# Tuning a nanobody against a Mariprofundus Hpt domain

The starting design is a 124-residue nanobody that sits across a helical face and the N-terminal segment of its target, an Hpt domain-containing protein from Mariprofundus sp. NF. Every complex here is a computer model, and every binding outcome is a prediction drawn from those models, not a measurement.

Target sequence (possibly one domain of the protein): MREGVVAGMDSGLTTSALLDDEKLASLFTMIRAPGKREQLICAFESSGSEHVEKLKLAVAQNDREAFFKRLHSLKGSAGTMALCGLVAICSLREDDEHPLTVSQMSTCAKVVEEVYQHSCSLLRDYQKSSVL

Starting nanobody: QVQLQESGGGLVQAGGSLRLSCATSTHTFSKYNMAWFRQAPGKEREFVAVLNWLGYSADYANSVKNRFTISRDNAKNTVYLQMNSLKPEDTAVYYCAALDVLDAGYTDLSLYNWGQGTQVTVSS

Co-folded model of the target and the binder:
Amino acid sequence: MREGVVAGMDSGLTTSALLDDEKLASLFTMIRAPGKREQLICAFESSGSEHVEKLKLAVAQNDREAFFKRLHSLKGSAGTMALCGLVAICSLREDDEHPLTVSQMSTCAKVVEEVYQHSCSLLRDYQKSSVL
Amino acid sequence: QVQLQESGGGLVQAGGSLRLSCATSTHTFSKYNMAWFRQAPGKEREFVAVLNWLGYSADYANSVKNRFTISRDNAKNTVYLQMNSLKPEDTAVYYCAALDVLDAGYTDLSLYNWGQGTQVTVSS
């Protein structure tokens, strides 16, 4: 059993698991200019990359407060871009009364990064197809 | 703590097909990577197939690739193992297993939540 499969590394298999097509289409219908859509995607990629890096740093420093702060921030950014898979992983343990272990925080950061990378790829694929 | 219930095992002739089902009693199904393992008499429990918690990525043991397919129905909280072109060496107790998506010990079988198992017997 490969770690990447369990962590969700298989690229592009089911777009609906990671991207809410209808919600994104609604957003992009309101924003017709390709340059403006490009700006939104770039902004998400930039802030998301920073959140993922800070999330990994929080794990390395065993900084639980920073860890959940970064998950919350990334959840908000992902929700705006209709990235339902990224929202799901960022929300996975919000309602859990049991705190995550250090090992679980490390695994969570890896899964978030992998889903983030897939999500960015899906946004770019959507952008390419919407030009048509 | 997730509870797992396997069904669908039985006796089948070589070349035949079976579909195993694994249902849960809880609505937390989406928090787990779901897997099938099997154990033949006198052997160690071995990996068969896994489907990630989002349902978009699967992996298989080499011995079952292209013959077995894992799938899930989140509305029914059920995981399936479609087994085609069955061989006598597929004879085993098949176990459904759930691993919390946040647990990193994929080879540590003590981290899995296990079903009771269902017998599959393939006659030649």

Numbering runs sequentially along each chain, with no antibody scheme. In CDR3, binder L102 lies among target L92, R93, L100, Q104 and C108, while binder D100 pairs with target R93. In CDR2, W53 rests against target A88 and I89, Y56 meets target G8, L13 and A17, and D59 pairs with target R2. All substitutions are in the binder, and each mutant is built on and compared with the current lead, initially this design.

## The CDR2 and CDR3 contacts

The first mutant is S57K, at a CDR2 serine that touches target D10. It gives a predicted gain and becomes the current lead. The lysine lies against target V6 and forms a salt bridge with target E114, although binder N33 and V50 lose their contacts with target V6 and M1. A long, positive side chain can reach a carboxylate that serine cannot, which probably outweighs those losses.

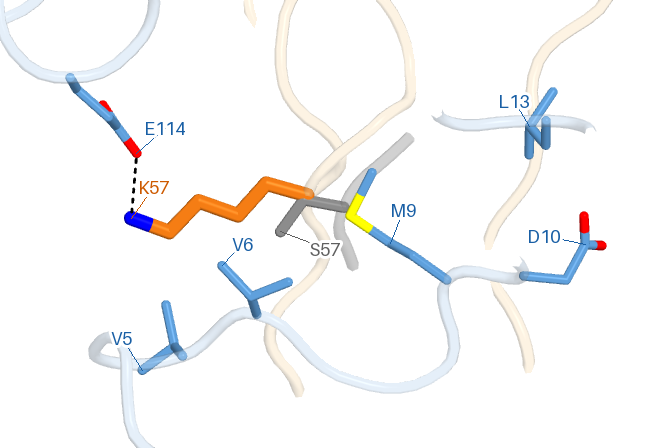
S57K with target V6, D10 and E114; in the close-ups, the old side chain is gray, the new one orange and the target's residues blue. Only one of the repeated predictions is pictured each time, with dashes for its possible hydrogen bonds; the text counts only contacts that most of the models share.

D100M replaces the CDR3 aspartate that forms a salt bridge with target R93. The result is a large predicted loss, and the mutant cannot be placed reliably on the target. Methionine has no charge to offer the arginine, so the missing ion pair is the likely cause.

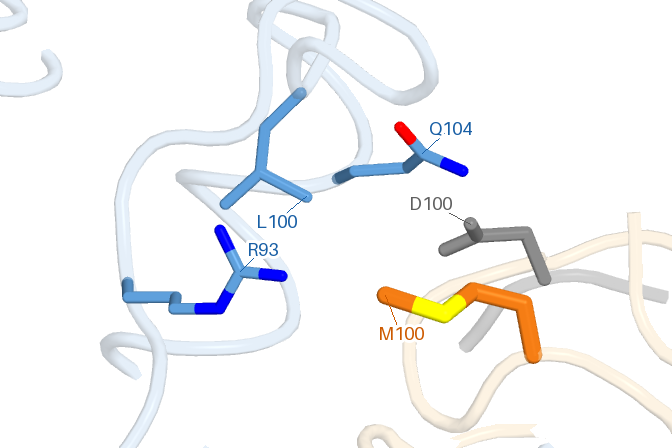
D100M with target R93, L100 and Q104.

G55Y+L102F changes a CDR2 glycine that only grazes target L13, along with the leucine nestled among target L92, R93, L100, Q104 and C108. This is a much poorer predicted binder, with no trustworthy binding arrangement. Both substitutions add an aromatic ring and either could crowd its surroundings, but the pair cannot tell us which matters.

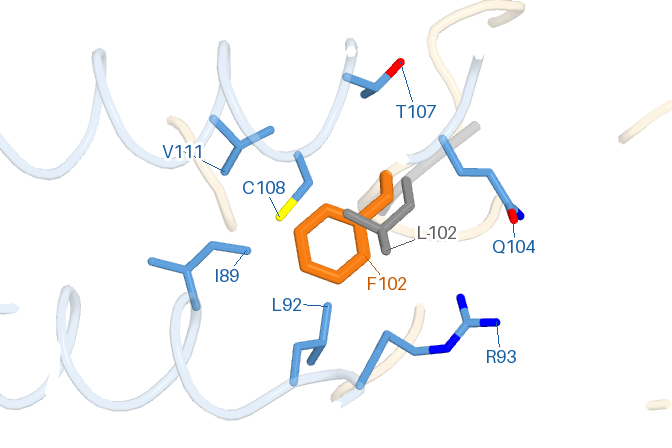
L102F laid onto the earlier design's pose, with target L92, R93, Q104 and C108.

## The helical face around target L92

In W53F+V101P, the old tryptophan contacts target A88, I89 and L92, and the old valine contacts L92. The combination is computed to be favorable, and both substitutions carry forward. F53 keeps I89 and L92, P101 keeps L92, and the nanobody shifts so that binder K31 is no longer close to the like charge of target R93. Relief of that repulsion may help, as may a smaller ring or a stiffer CDR3, but neither substitution can claim the credit alone.

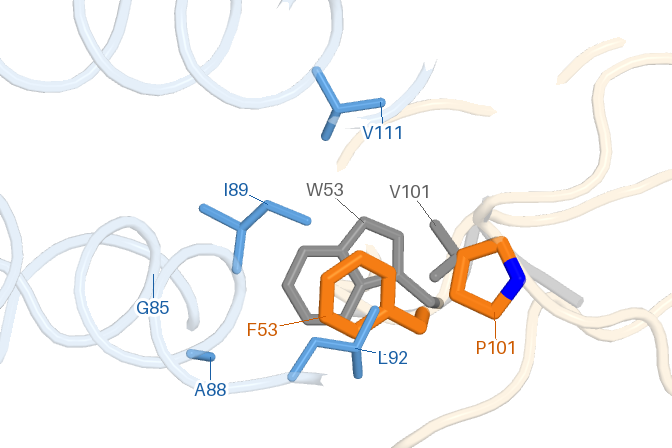
W53F+V101P with target A88, I89 and L92.

L102Q alters only the leucine in the pocket lined by target L92, R93, L100, Q104 and C108. It is predicted to weaken binding severely, and the modeling finds no convincing fit. Glutamine is similar in size but polar, which suggests that this site needs a hydrophobic occupant.

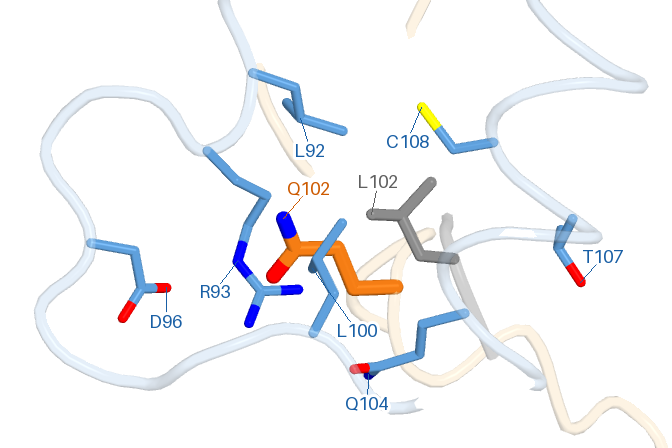
L102Q laid onto the earlier design's pose, with target L92, R93, L100, Q104 and C108.

L99K changes a CDR3 leucine that has no consistent contact with the target. The mutant is a better predicted binder and takes over as the current lead. The lysine makes no consistent contact either, so the interface does not explain the gain. An effect on loop shape or overall charge is possible.

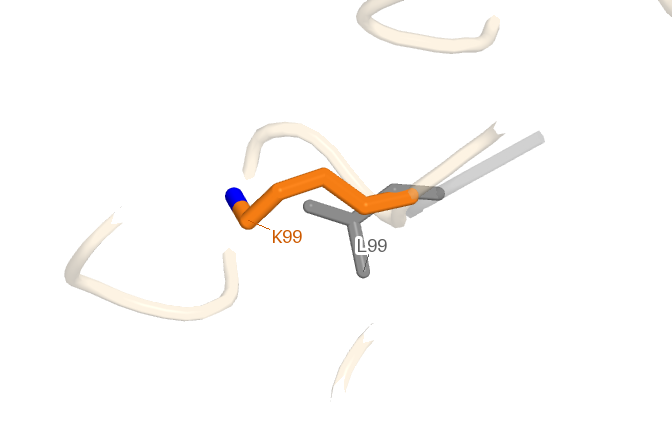
L99K, with no target residue near enough to draw.

## CDR2 and the neighboring loops

G55M puts a side chain on a glycine that, in the current lead, has no lasting target contact. It is predicted to diminish binding sharply. The nanobody moves, and the methionine finds no lasting partner. Glycine can adopt backbone angles that other residues resist, so CDR2 may need it to turn properly.

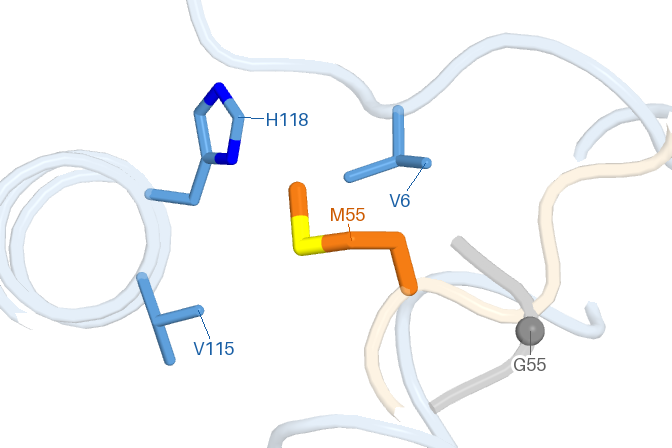
G55M with target V6, V115 and H118.

A58T replaces an alanine that brushes target V5. Predicted binding is essentially unchanged, so A58 stays. In a shifted pose, the threonine lightly touches target M9 and S11, and binder K57 picks up M9. These small rearrangements apparently add little overall.

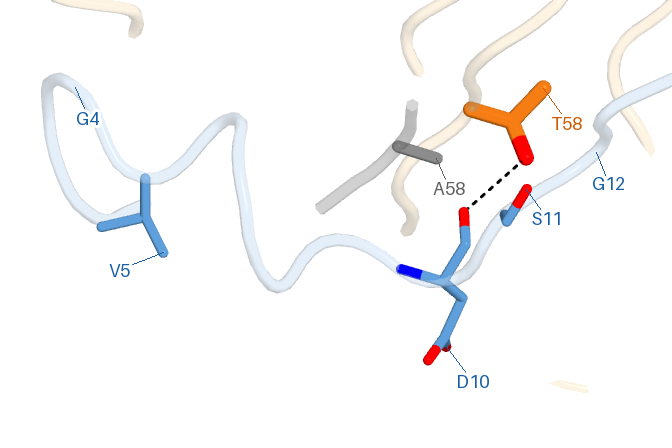
A58T with target V5, D10 and S11.

K31R+F53W+A58T involves the CDR1 lysine touching target L92, the phenylalanine now against target A88, I89 and L92, and the alanine skimming target V5. Together they are computed to be highly unfavorable. The pose shifts and R31 sits near target R93, while W53 covers the same residues as F53. T58 makes a backbone hydrogen bond to target S11, and binder F47, K57 and Y106 gain contacts too, so extra contacts are no guarantee of improvement. Since A58T alone is neutral, charge repulsion or the larger ring is the more likely problem, though neither is isolated.

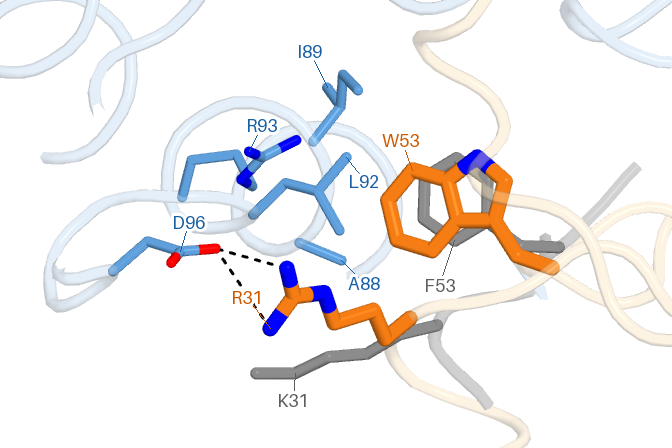
F53W and K31R with target A88, I89, L92 and R93.

L54Y+Y56R+L102I changes the leucine against target G85, the tyrosine now against target L18 and V115, and the leucine in the pocket by target L92. A steep predicted loss follows, with no dependable placement of the nanobody. Arginine brings charge to a hydrophobic patch, tyrosine adds bulk, and isoleucine branches closer to the backbone than leucine. Any of these could be responsible.

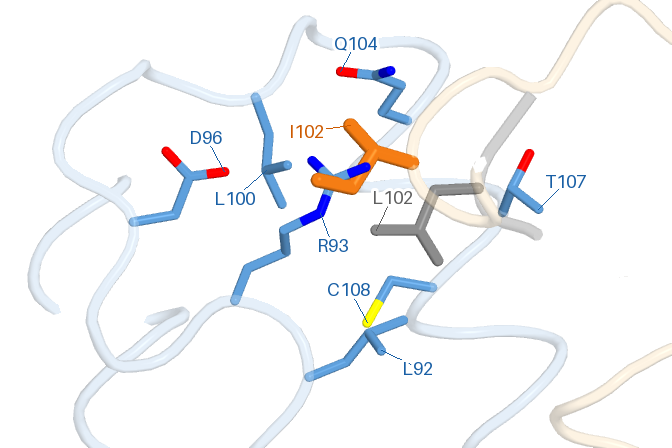
L102I laid onto the earlier design's pose, with target L92, R93, L100, Q104 and C108.

In F29L+K31R+L109P, binder F29 and L109 have no regular target contact, while K31 touches target L92. The set is predicted to boost binding, and all three enter the current lead. L29 and P109 remain off the interface, and R31 only skims L92. The nanobody settles differently, however, bringing binder V50 and N52 against target V6 and giving G55 a backbone hydrogen bond to target S11. The benefit therefore looks indirect and cannot be assigned to one substitution. K31R has now appeared in both a gain and a loss, so it is not prohibitive in itself.

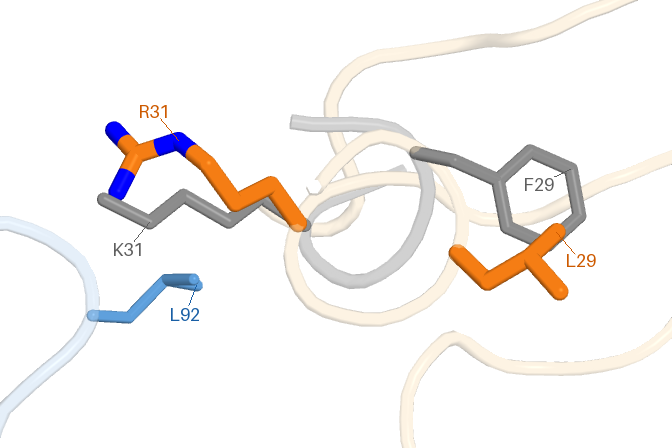
K31R and F29L with target L92.

## Along the target's N-terminal segment

Y56L replaces a tyrosine that now lies against target T14, L18 and V115, hydrogen bonds to target E114, and makes backbone hydrogen bonds with target S11. The mutant is a far poorer predicted binder. In an altered pose, leucine contacts target M9, L13, A17 and L18 and bonds to the backbone of D10. The K57 salt bridge disappears, as do the backbone bonds from binder G55 and A58 to target S11 and M9. Hydrophobicity alone seems insufficient, and tyrosine's ring and hydroxyl probably hold CDR2 in register.

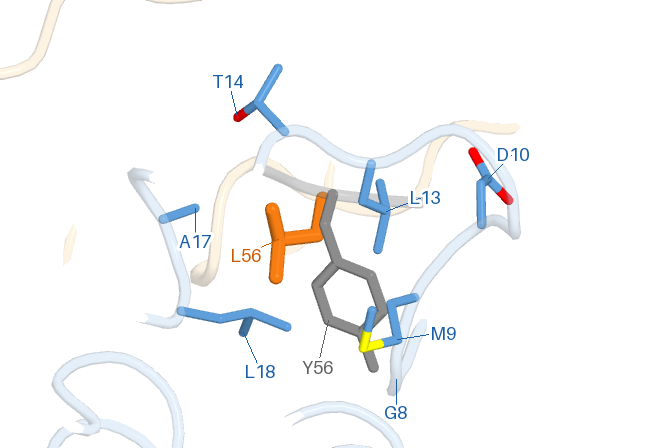
Y56L with target M9, D10, L13, A17 and L18.

Y106D swaps out the CDR3 tyrosine resting against target R2 and V6. The prediction hardly moves, and Y106 is retained. Aspartate makes no stable contact, and the accompanying shift removes the V50 and N52 contacts with target V6 and the G55 bond to target S11. Neither the ring nor these secondary contacts appear essential.

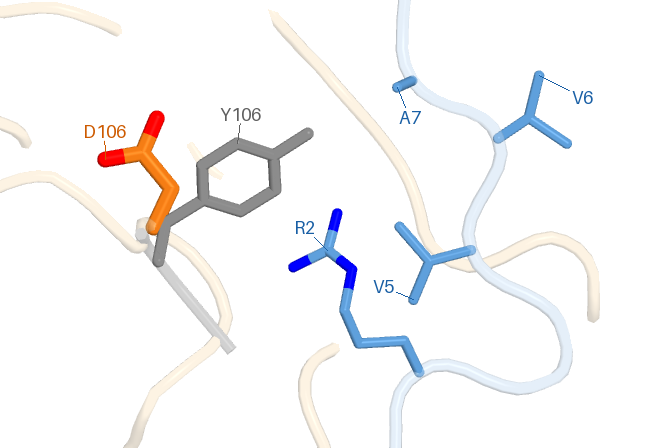
Y106D with target R2, V5, V6 and A7.

G55Y now comes by itself, at a glycine whose backbone hydrogen bonds to target S11. It is predicted to weaken binding greatly. The tyrosine just reaches target L13, binder Y56 loses its backbone-to-backbone bond with S11, and V50 and N52 leave target V6. A new bond from binder R31 to the backbone of target L92 does not compensate. As with methionine, a large side chain here plausibly distorts the turn.

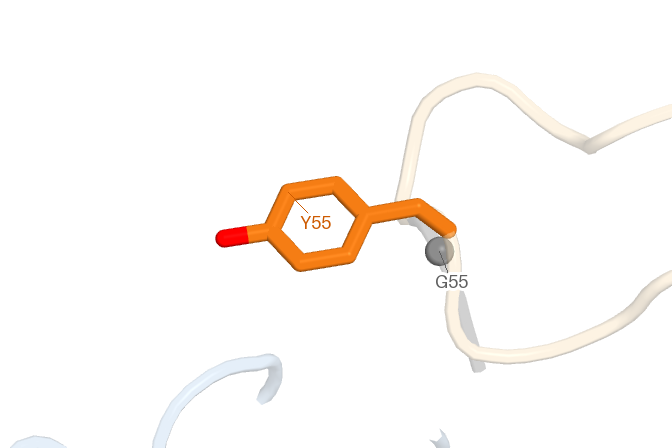
G55Y, with no target residue near enough to draw.

## The charged pairs and the Y56 site

D59N removes the charge from the aspartate paired with target R2. It is computed to be about neutral, and the current lead keeps D59. Asparagine has no persistent partner, and the pose shifts with the same secondary losses seen for Y106D. This salt bridge seems dispensable, perhaps because R2 lies at a mobile, exposed end of the chain.

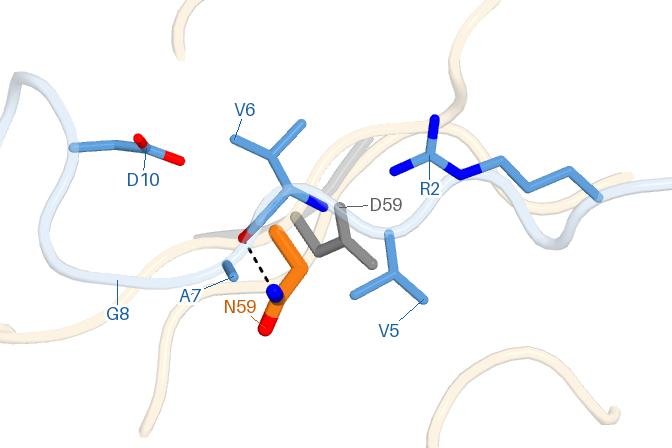
D59N with target R2, V5 and V6.

D100E lengthens the acid paired with target R93 by one methylene. This brings a large predicted loss. Glutamate fails to hold the salt bridge or any other steady contact, and the nanobody moves. The V50, N52 and G55 contacts also go, but neutral mutants lose those too. Taken with D100M, this suggests that the position needs both aspartate's charge and its short reach.

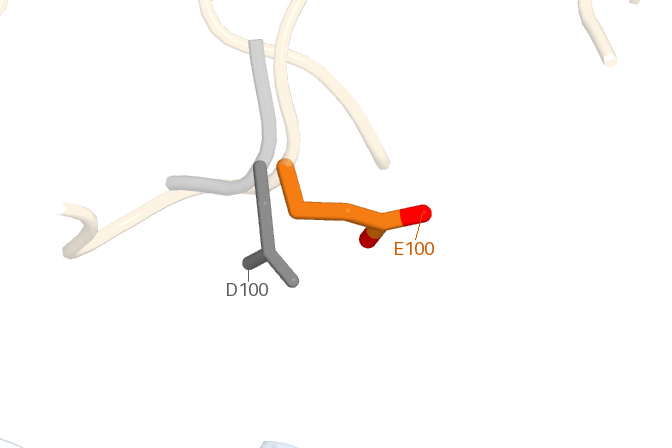
D100E with the old binder laid onto the new pose, and no target residue near enough to draw.

V50I+Y56D changes the valine touching target V6 and the tyrosine that engages target S11, T14, L18, E114 and V115. The pair is computed to be strongly unfavorable and yields no credible complex. Aspartate would remove the ring and put a negative charge near E114. That makes it the likelier culprit, although V50I is not tested separately.

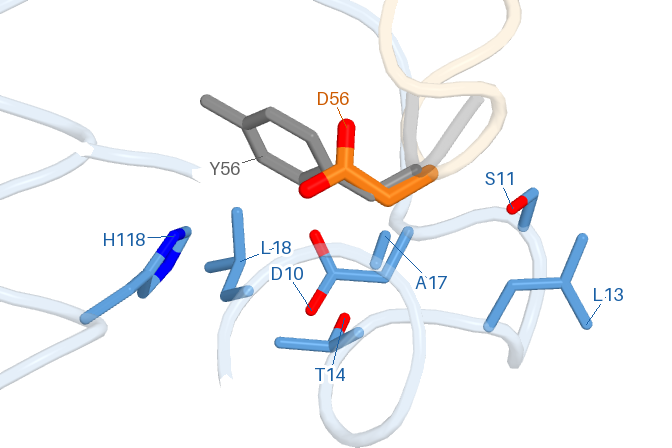
Y56D laid onto the earlier design's pose, with target S11, T14, A17 and L18.

Y56E changes that same tyrosine alone, with its contacts to target S11, T14, L18, E114 and V115. It is predicted to diminish binding drastically, leaving the binding mode unresolved. Glutamate is a poor match for a hydrophobic patch bordered by another acid. Like leucine, arginine and aspartate, it lacks the aromatic ring and phenolic hydroxyl that this site appears to use.

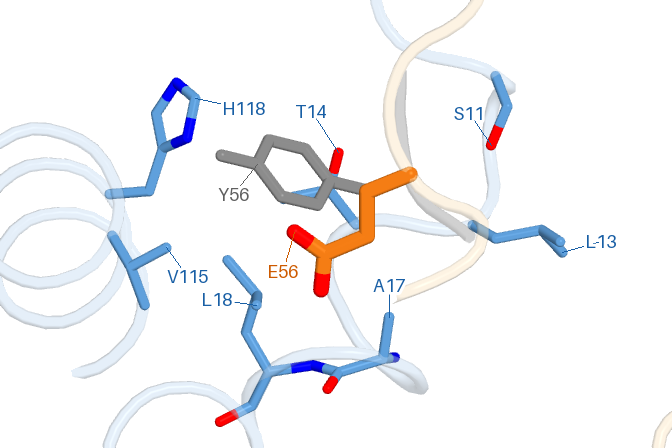
Y56E laid onto the earlier design's pose, with target S11, T14, L18 and V115.

## The whole interface

The best design overall carries F29L+K31R+W53F+S57K+L99K+V101P+L109P. It is a far better predicted binder than the start, and its interface is modeled with confidence.

Final nanobody: QVQLQESGGGLVQAGGSLRLSCATSTHTLSRYNMAWFRQAPGKEREFVAVLNFLGYKADYANSVKNRFTISRDNAKNTVYLQMNSLKPEDTAVYYCAAKDPLDAGYTDPSLYNWGQGTQVTVSS

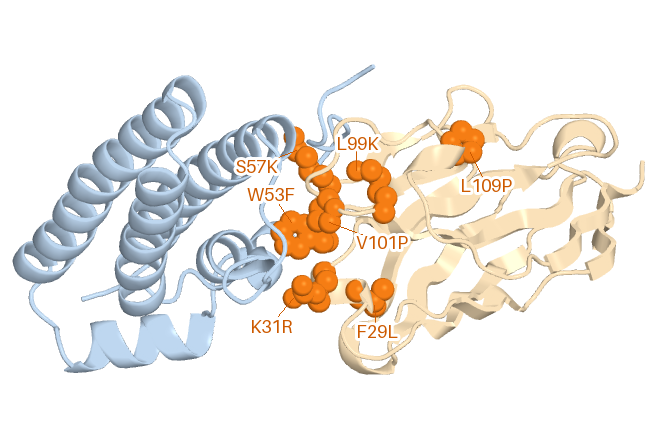
The final complex, with the target pale blue, the binder pale orange and the side chains that differ from the start as orange spheres.

## What this target wants

The predictions favor a binder anchored through both CDR2 and CDR3. In CDR2, they favor tyrosine at 56, covering target T14, L18 and V115 while hydrogen bonding to E114. Beside it, lysine at 57 pairs with the same glutamate, and glycine at 55 probably lets the backbone line up with target S11.

In CDR3, they favor aspartate at 100 for target R93 and leucine at 102 for the pocket around target L92, L100 and C108. Glutamine fares badly at 102, while phenylalanine and isoleucine appear only in unfavorable combinations.

Phenylalanine at 53 supplies a hydrophobic contact with target I89 and L92, though its advantage is seen only together with P101. Lysine at 99 and the L29, R31 and P109 set are favored without a clear direct contact to explain them. Positions 58, 59 and 106, facing the target's N-terminal segment, each tolerate the one substitution tried.

The changes to avoid, by these predictions, are bulky side chains at 55, aliphatic or charged replacements at 56, a neutral or longer side chain at 100, and a polar residue at 102.